# Designing a minibinder for a YbaB/EbfC family protein

The binder covers a mostly helical surface of its target, a YbaB/EbfC DNA-binding family protein from Micromonosporaceae. A long helix near the start of the chain and another near the end present a mix of hydrophobic and charged side chains.

Target sequence: MFDDEPADALGRIDRWEEAIRRRAEQAQALARRTEGLSATARSRDRLVEVTVGREGQIEDLRLAEGIRHQPAATTAREILATLRLAKADLVRQFDEATAATVGVDTETGRALMQSVRNRLGPVDDQQPADPSGGQ

Starting binder, 88 residues: STTRRRVLKVVSIVAEAARNAPDEIVKAALPPEMIRGYAELVLANGDGDREAEELLLSFVDSHARFDRGELTGDEYLDRLDEIIRRLR

This is the structural model for those sequences.
Amino acid sequence: MFDDEPADALGRIDRWEEAIRRRAEQAQALARRTEGLSATARSRDRLVEVTVGREGQIEDLRLAEGIRHQPAATTAREILATLRLAKADLVRQFDEATAATVGVDTETGRALMQSVRNRLGPVDDQQPADPSGGQ
Amino acid sequence: STTRRRVLKVVSIVAEAARNAPDEIVKAALPPEMIRGYAELVLANGDGDREAEELLLSFVDSHARFDRGELTGDEYLDRLDEIIRRLR
């Protein structure tokens, strides 16, 4: 790449500024599209229900009376598992919103969704290789 | 100066997005590498406006700190607003 003459450099700066402007507008469009977005998940036995808001924060936690018939540690584990399911559903809803605003198959859309997944999903949502199936 | 006008425009654009979108959406749309790359290109082609160049570097640093969670969204906006005031 040996064509970085001053005129080319100014053109590259202009394109970079336009890319920043476009991404800033996309952030605001996604923010408007996702306003009020939430996800609700339930445990299989329906004893735990978790609702998360747009940023992944818990907005509601419902526990059915049946939790009184199990150890508290079991309820705690089910809450965390249900929260993970709600966040995964929120990521899917963000994927739909991104598709509707910027397109998921664009470089910009892929970068946005990768960053959303990194920040909303658990660190270990990439399952380690199963010992029986991989290393 | 041309550098000053460019930096004022970009910082204003980012501040508006930070004002109107959740922190995590802003961070996703505008990774620190993108802001740093812009700054490097501008500085390599600068017009000698040292204050504008120093404010551009302050913007890069503030954005990286915001991305790392070292600044809240409100603290980040306060820093960008000061940069804008000094560029005007």

All structures and binding effects here are computed, and none has been measured. Each variant is built on and compared with the working design, the best binder up to that point.

## 1. What does M34L do in the binder's third helix?

Prediction: The modelled interaction is about as strong as before. Like methionine, leucine lies against target Ile20 and Arg23 and makes a backbone hydrogen bond to Trp16. It gives up target Ala19 and picks up Trp16 packing, a roughly even exchange. Met34 stays.

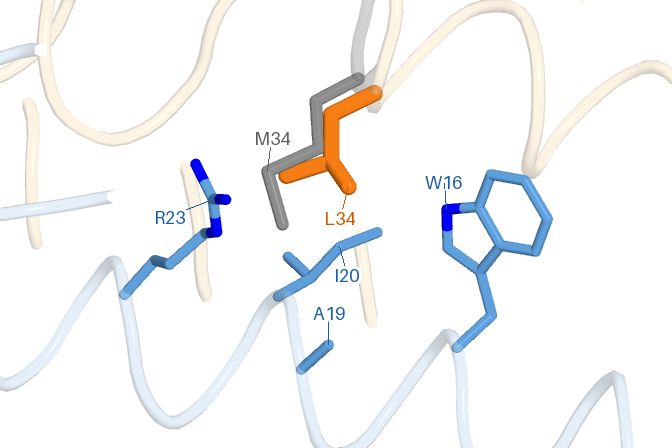
M34L beside target Trp16, Ala19, Ile20 and Arg23, with the old side chain gray, the new one orange and the target's residues blue. Here and below, any dashes link polar atoms that lie close in one sampled model; a bond that most other predictions lack is treated as absent in the text.

## 2. How does R6N in the first helix affect the complex?

Prediction: The effect is neutral, and the swap is not kept. Binder Arg6 forms salt bridges with target Asp14 and Glu17, whereas the short, uncharged asparagine only grazes Ile13. Binder Tyr38 also lets go of target Glu17, while binder Lys9 comes against it. These salt bridges seem dispensable.

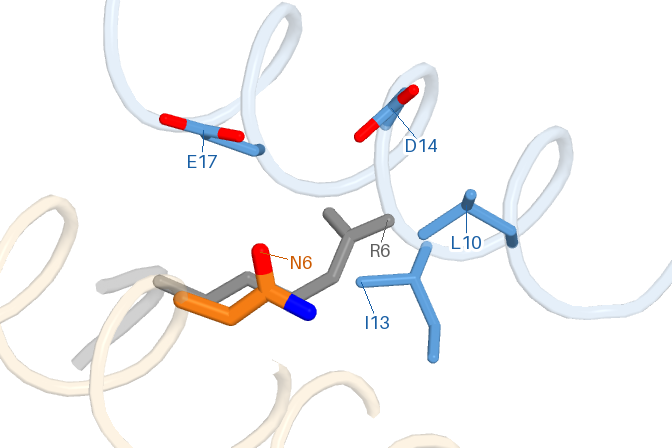
R6N with target Leu10, Ile13, Asp14 and Glu17.

## 3. What follows from V42I in the third helix?

Prediction: The variant scores level with the working design, which keeps Val42. Both branched hydrophobic side chains rest on target Ile13, and isoleucine's extra carbon finds no new partner.

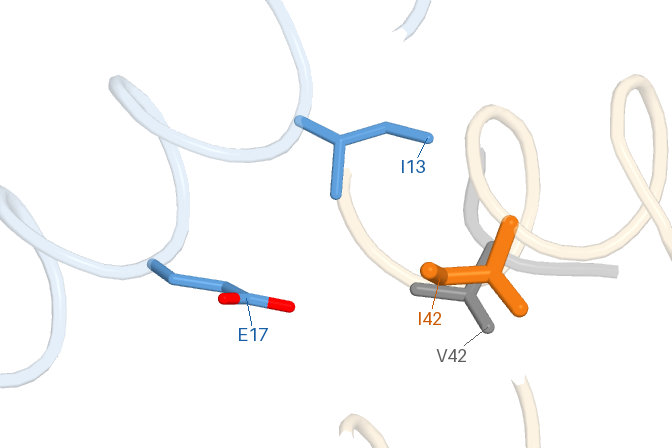
V42I with target Ile13 and Glu17.

## 4. Does E16D in the first helix change anything?

Prediction: Modelled binding hardly moves, so Glu16 remains. Either acid only brushes target Gln28. The hydrogen bond from binder Asn20 to that glutamine disappears without evident cost, suggesting that it contributes little.

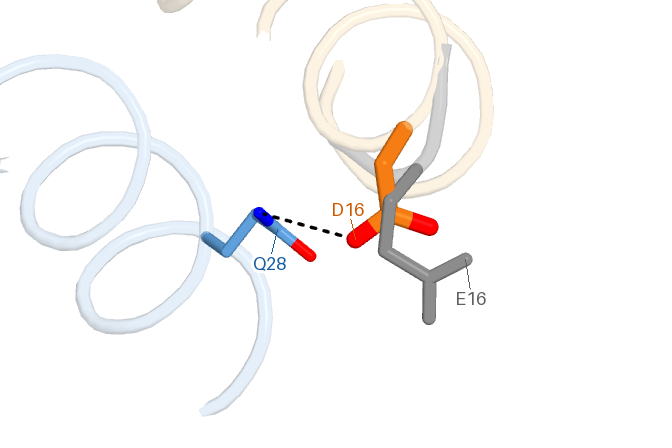
E16D with target Gln28.

## 5. How do R6Q and E24R fare together?

Prediction: The pair scores about the same and is left behind. In the first helix, binder Gln6 still touches target Ile13 but lacks arginine's salt bridges. In the second, binder Glu24 pairs with target Arg119. Its replacement still lies along Arg119, now positive beside positive, but forms a salt bridge with target Glu55. That new partner may offset the repulsion.

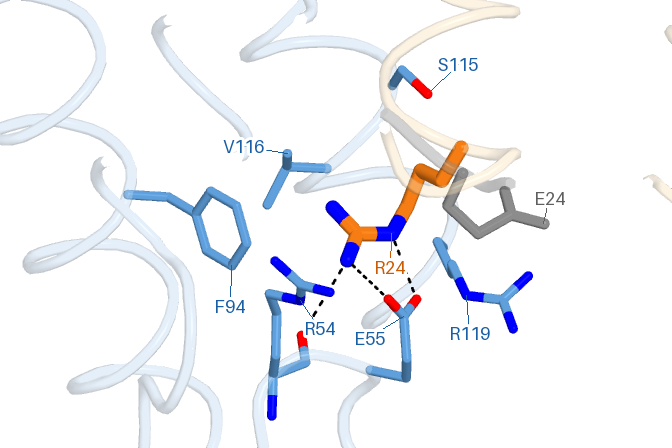
E24R with nearby target residues, including Arg54, Glu55 and Arg119.

## 6. What happens with A17Y and P22W?

Prediction: The modelled interaction gets weaker, and both swaps are dropped. In the first helix, binder Tyr17 keeps alanine's contacts with target Ala24 and Gln28 and adds a hydrogen bond to Glu25. In the following loop, binder Trp22 retains proline's contact with target Arg54 but leaves Ala31 for Phe94 and Arg119.

The added contacts do not explain the decline. Bulky rings might disturb the fit, or the loop might need proline's rigidity, but the two swaps cannot be judged separately.

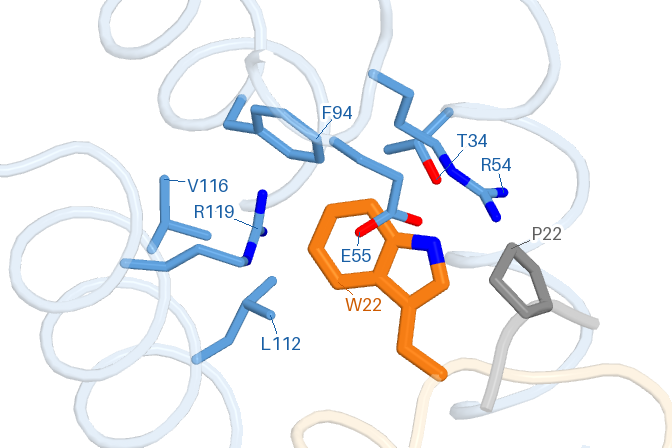
P22W with nearby target residues, including Arg54, Phe94 and Arg119.

## 7. What do L30F and R50P do to the interface?

Prediction: Together they are predicted to stabilize the complex, and both enter the working design. In the loop after the second helix, binder Leu30 reaches only target Ile20, while phenylalanine also covers Arg23 and Ala24. A broad ring suits this patch of small or hydrophobic side chains and arginine's carbon stem. Binder Ile13 also gains target Ile20, and binder Glu24 gains target Leu112.

Position 50, in the binder's fourth helix, makes no lasting target contact as either residue. The ring is the likelier cause, though this variant cannot establish that.

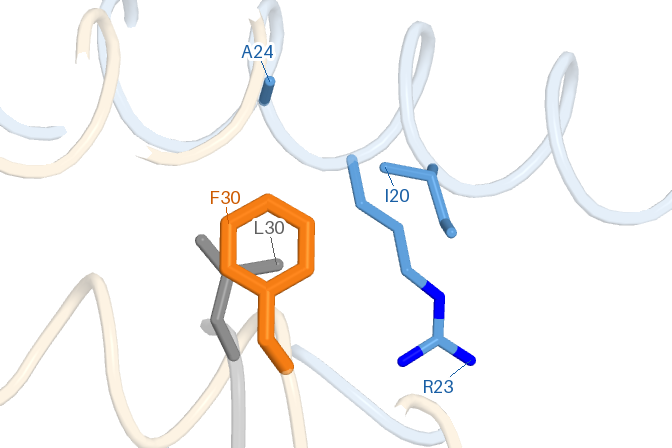
L30F with target Ile20, Arg23 and Ala24.

## 8. What is the effect of A29D in the second helix?

Prediction: The predicted effect is strongly negative, so Ala29 stays. Aspartate preserves the backbone hydrogen bond to target Arg23 and presses against Arg23 and Ala27, but forms no salt bridge. Meanwhile, binder Glu24 loses its packing on target Leu112 and Ser115, and binder Ala28 leaves target Ala111. A charge in this tight spot probably sheds water at a cost and nudges the helix away.

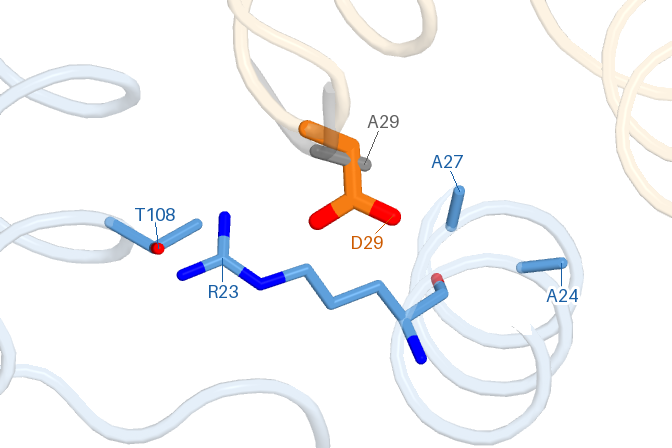
A29D with target Arg23, Ala24, Ala27 and Thr108.

## 9. How does the binder respond to E16Y and A28W?

Prediction: This variant scores far below the working design and is discarded. Binder Tyr16 settles against target Gln28, which glutamate hardly reaches. In the second helix, binder Ala28 sits on target Ala111 and Leu112, but tryptophan instead meets Phe94, Ser115, Val116, Arg119 and Leu120. Binder Glu24 loses target Leu112, and binder Lys27 ends up near the similarly charged target Arg119.

The large ring may not fit alanine's place and so force a rearrangement, although Tyr16 could share responsibility.

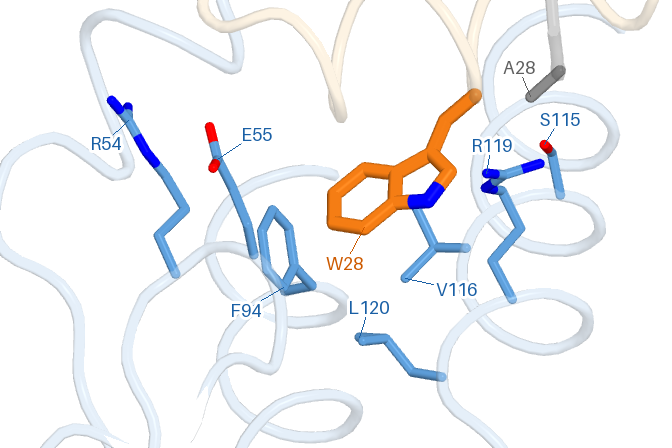
A28W with nearby target residues, including Phe94, Ser115, Val116, Arg119 and Leu120.

## 10. Does I13L in the first helix matter?

Prediction: The complex is predicted to be about equally stable, and the binder keeps Ile13. Isoleucine touches target Ile20 and Arg21, while leucine holds only Arg21. The loss may matter little because other binder residues also cover target Ile20.

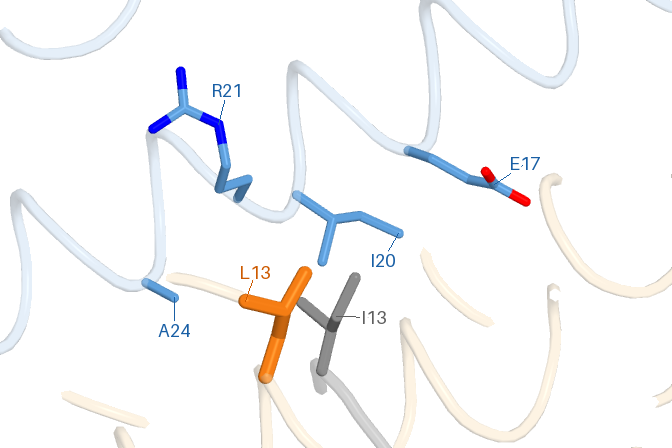
I13L with target Glu17, Ile20, Arg21 and Ala24.

## 11. What comes of I25L in the second helix?

Prediction: The swap is predicted to destabilize the complex and is not adopted. Binder Ile25 fits against target Ala27, Leu30 and Ala31. Leucine trades Ala27 for Leu112, and neighboring binder Glu24 loses its packing on target Leu112 and Ser115. The two side chains are equally large, so the position of the branch probably governs the fit.

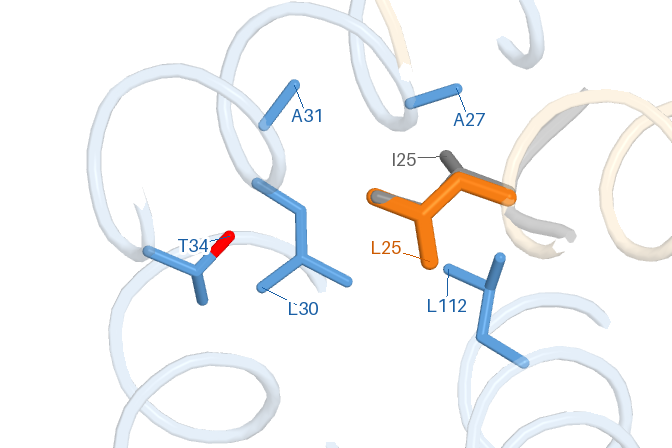
I25L with target Ala27, Leu30, Ala31, Thr34 and Leu112.

## 12. What does M34L do in the current working design?

Prediction: The modelled interaction gets stronger, and Leu34 is carried forward. Leucine retains methionine's backbone hydrogen bond to target Trp16 and its packing on Trp16 and Arg23, but releases Ala19 and Ile20. Binder Glu24 now lies against target Arg119 and is no longer close to the like-charged target Glu55.

The same swap is neutral in variant 1, before Phe30 and Pro50 enter the binder. Perhaps the shorter leucine fits better once the nearby ring covers target Ile20, though the local contacts alone do not explain the gain.

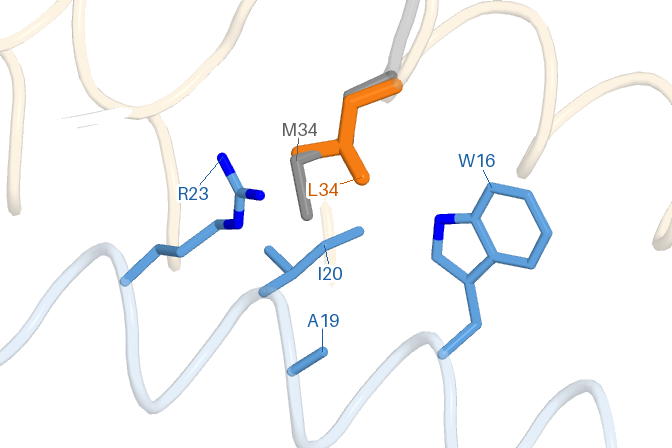
M34L with target Trp16, Ala19, Ile20 and Arg23.

## 13. Where do A17I and E24G leave the design?

Prediction: Modelled binding becomes much weaker, and neither swap is retained. Binder Ile17 touches target Ala24 just as alanine does, though binder Asn20 loses target Gln28. Binder Glu24 lies across target Leu112, Ser115 and Arg119, hydrogen bonds to Ser115 and the Val116 backbone, and forms a salt bridge with Arg119. Glycine offers only a backbone hydrogen bond to Ser115.

Losing this side chain is a plausible cause, and glycine also tends to loosen helices. Since arginine is tolerated here in variant 5, reach may matter more than charge. A cost from Ile17 remains possible.

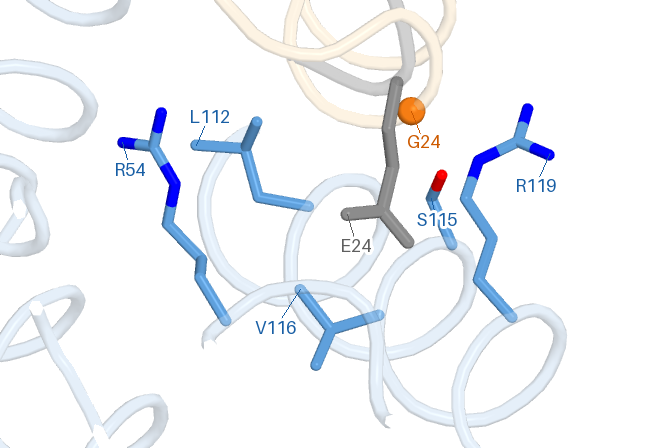
E24G with target Arg54, Leu112, Ser115, Val116 and Arg119.

## 14. What is the result of F30L in the loop?

Prediction: The variant scores far below the working design, so Phe30 stays. Leucine holds target Ile20 but loses the ring's contacts with Arg23 and Ala24. Binder Ile13 also leaves target Ile20, and binder Glu24 loses its packing on target Leu112 and Ser115.

With binder Pro50 still present, this reversal isolates position 30. It supports phenylalanine as the source of the gain in variant 7, probably because the ring fills this patch and steadies neighboring contacts.

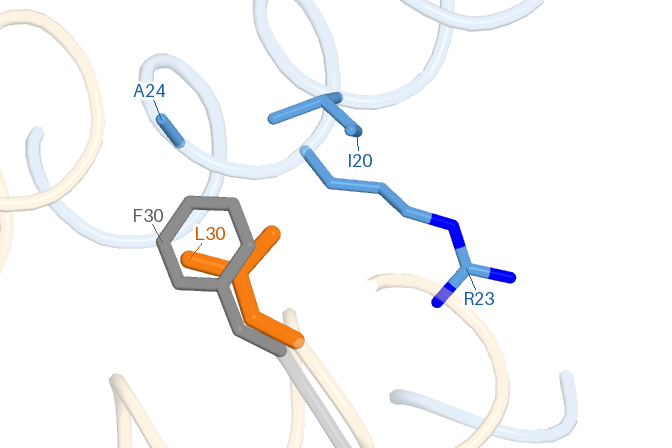
F30L with target Ile20, Arg23 and Ala24.

## 15. How does E16Q in the first helix compare?

Prediction: The predicted effect is negligible, and Glu16 is kept. Glutamine, like glutamate, only skims target Gln28. Together with variant 4, this suggests that modest changes in charge or length matter little at this edge.

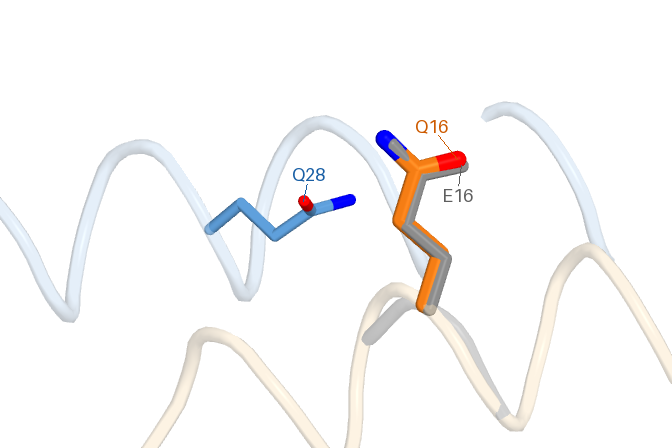
E16Q with target Gln28.

## 16. What changes with V14L and Y38L?

Prediction: The pair scores on a par with the working design and is not taken forward. Binder position 14, in the first helix, scarcely reaches target Ile20 as either residue. In the third helix, binder Tyr38 spans target Trp16, Glu17 and Ile20 and hydrogen bonds to Glu17, whereas leucine touches only Trp16. Binder Leu34 regains target Ile20, which may compensate in part, but the contacts do not fully explain why so much loss is tolerated.

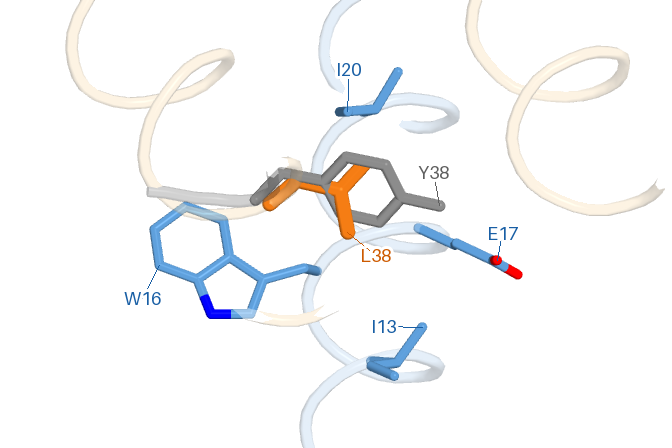
Y38L with target Ile13, Trp16, Glu17 and Ile20.

## 17. What does A28I do in the second helix?

Prediction: The predicted effect is negative, and Ala28 remains. Isoleucine keeps alanine's contacts with target Ala111 and Leu112 and adds Thr108, but binder Glu24 loses its packing on target Leu112 and Arg119. As with tryptophan in variant 9, extra bulk may keep the helix from seating closely.

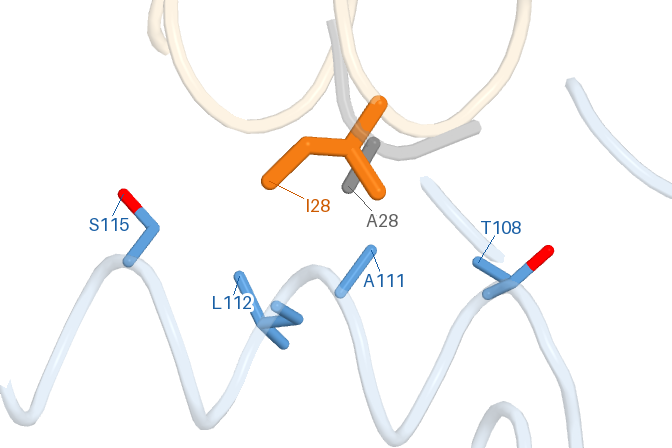
A28I with target Thr108, Ala111, Leu112 and Ser115.

## The resulting design

The best design is variant 12, carrying L30F, M34L and R50P. It scores far above the starting binder, and its interface is predicted with confidence.

Final sequence: STTRRRVLKVVSIVAEAARNAPDEIVKAAFPPELIRGYAELVLANGDGDPEAEELLLSFVDSHARFDRGELTGDEYLDRLDEIIRRLR

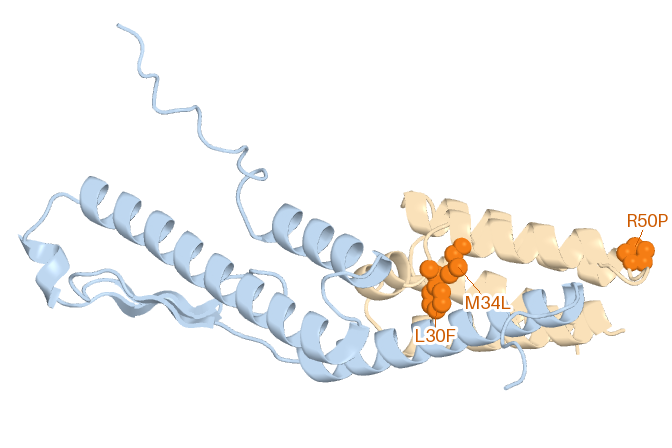
The whole final complex, with the target pale blue, the binder pale orange and the side chains that differ from the start as orange spheres.

## What does this target want from a binder?

The predictions favor an interface carried by the binder's second helix and the loop after it. They prefer the aromatic ring of binder Phe30 over target Ile20, Arg23 and Ala24. With that ring present, they favor leucine at binder position 34, against target Trp16 and Arg23. Binder Pro50 has no demonstrated benefit of its own.

Along the second helix, the predictions favor close fit: isoleucine at binder position 25 against target Ala27, Leu30 and Ala31, and small alanines at binder positions 28 and 29. A long polar side chain at binder position 24 appears useful near target Ser115 and Arg119, although that evidence comes from paired swaps.

The predictions disfavor bulk at binder position 28, aspartate at 29, and leucine at 25 or 30. Larger residues at 17, tryptophan at 22 and glycine at 24 also appear in weaker designs, but only alongside other swaps. Binder positions 6, 13, 14, 38 and 42 tolerate the swaps tried, as does 16 for similar polar residues. Added contacts alone are a poor guide, since the predictions favor side chains that fill their own patch without dislodging their neighbors.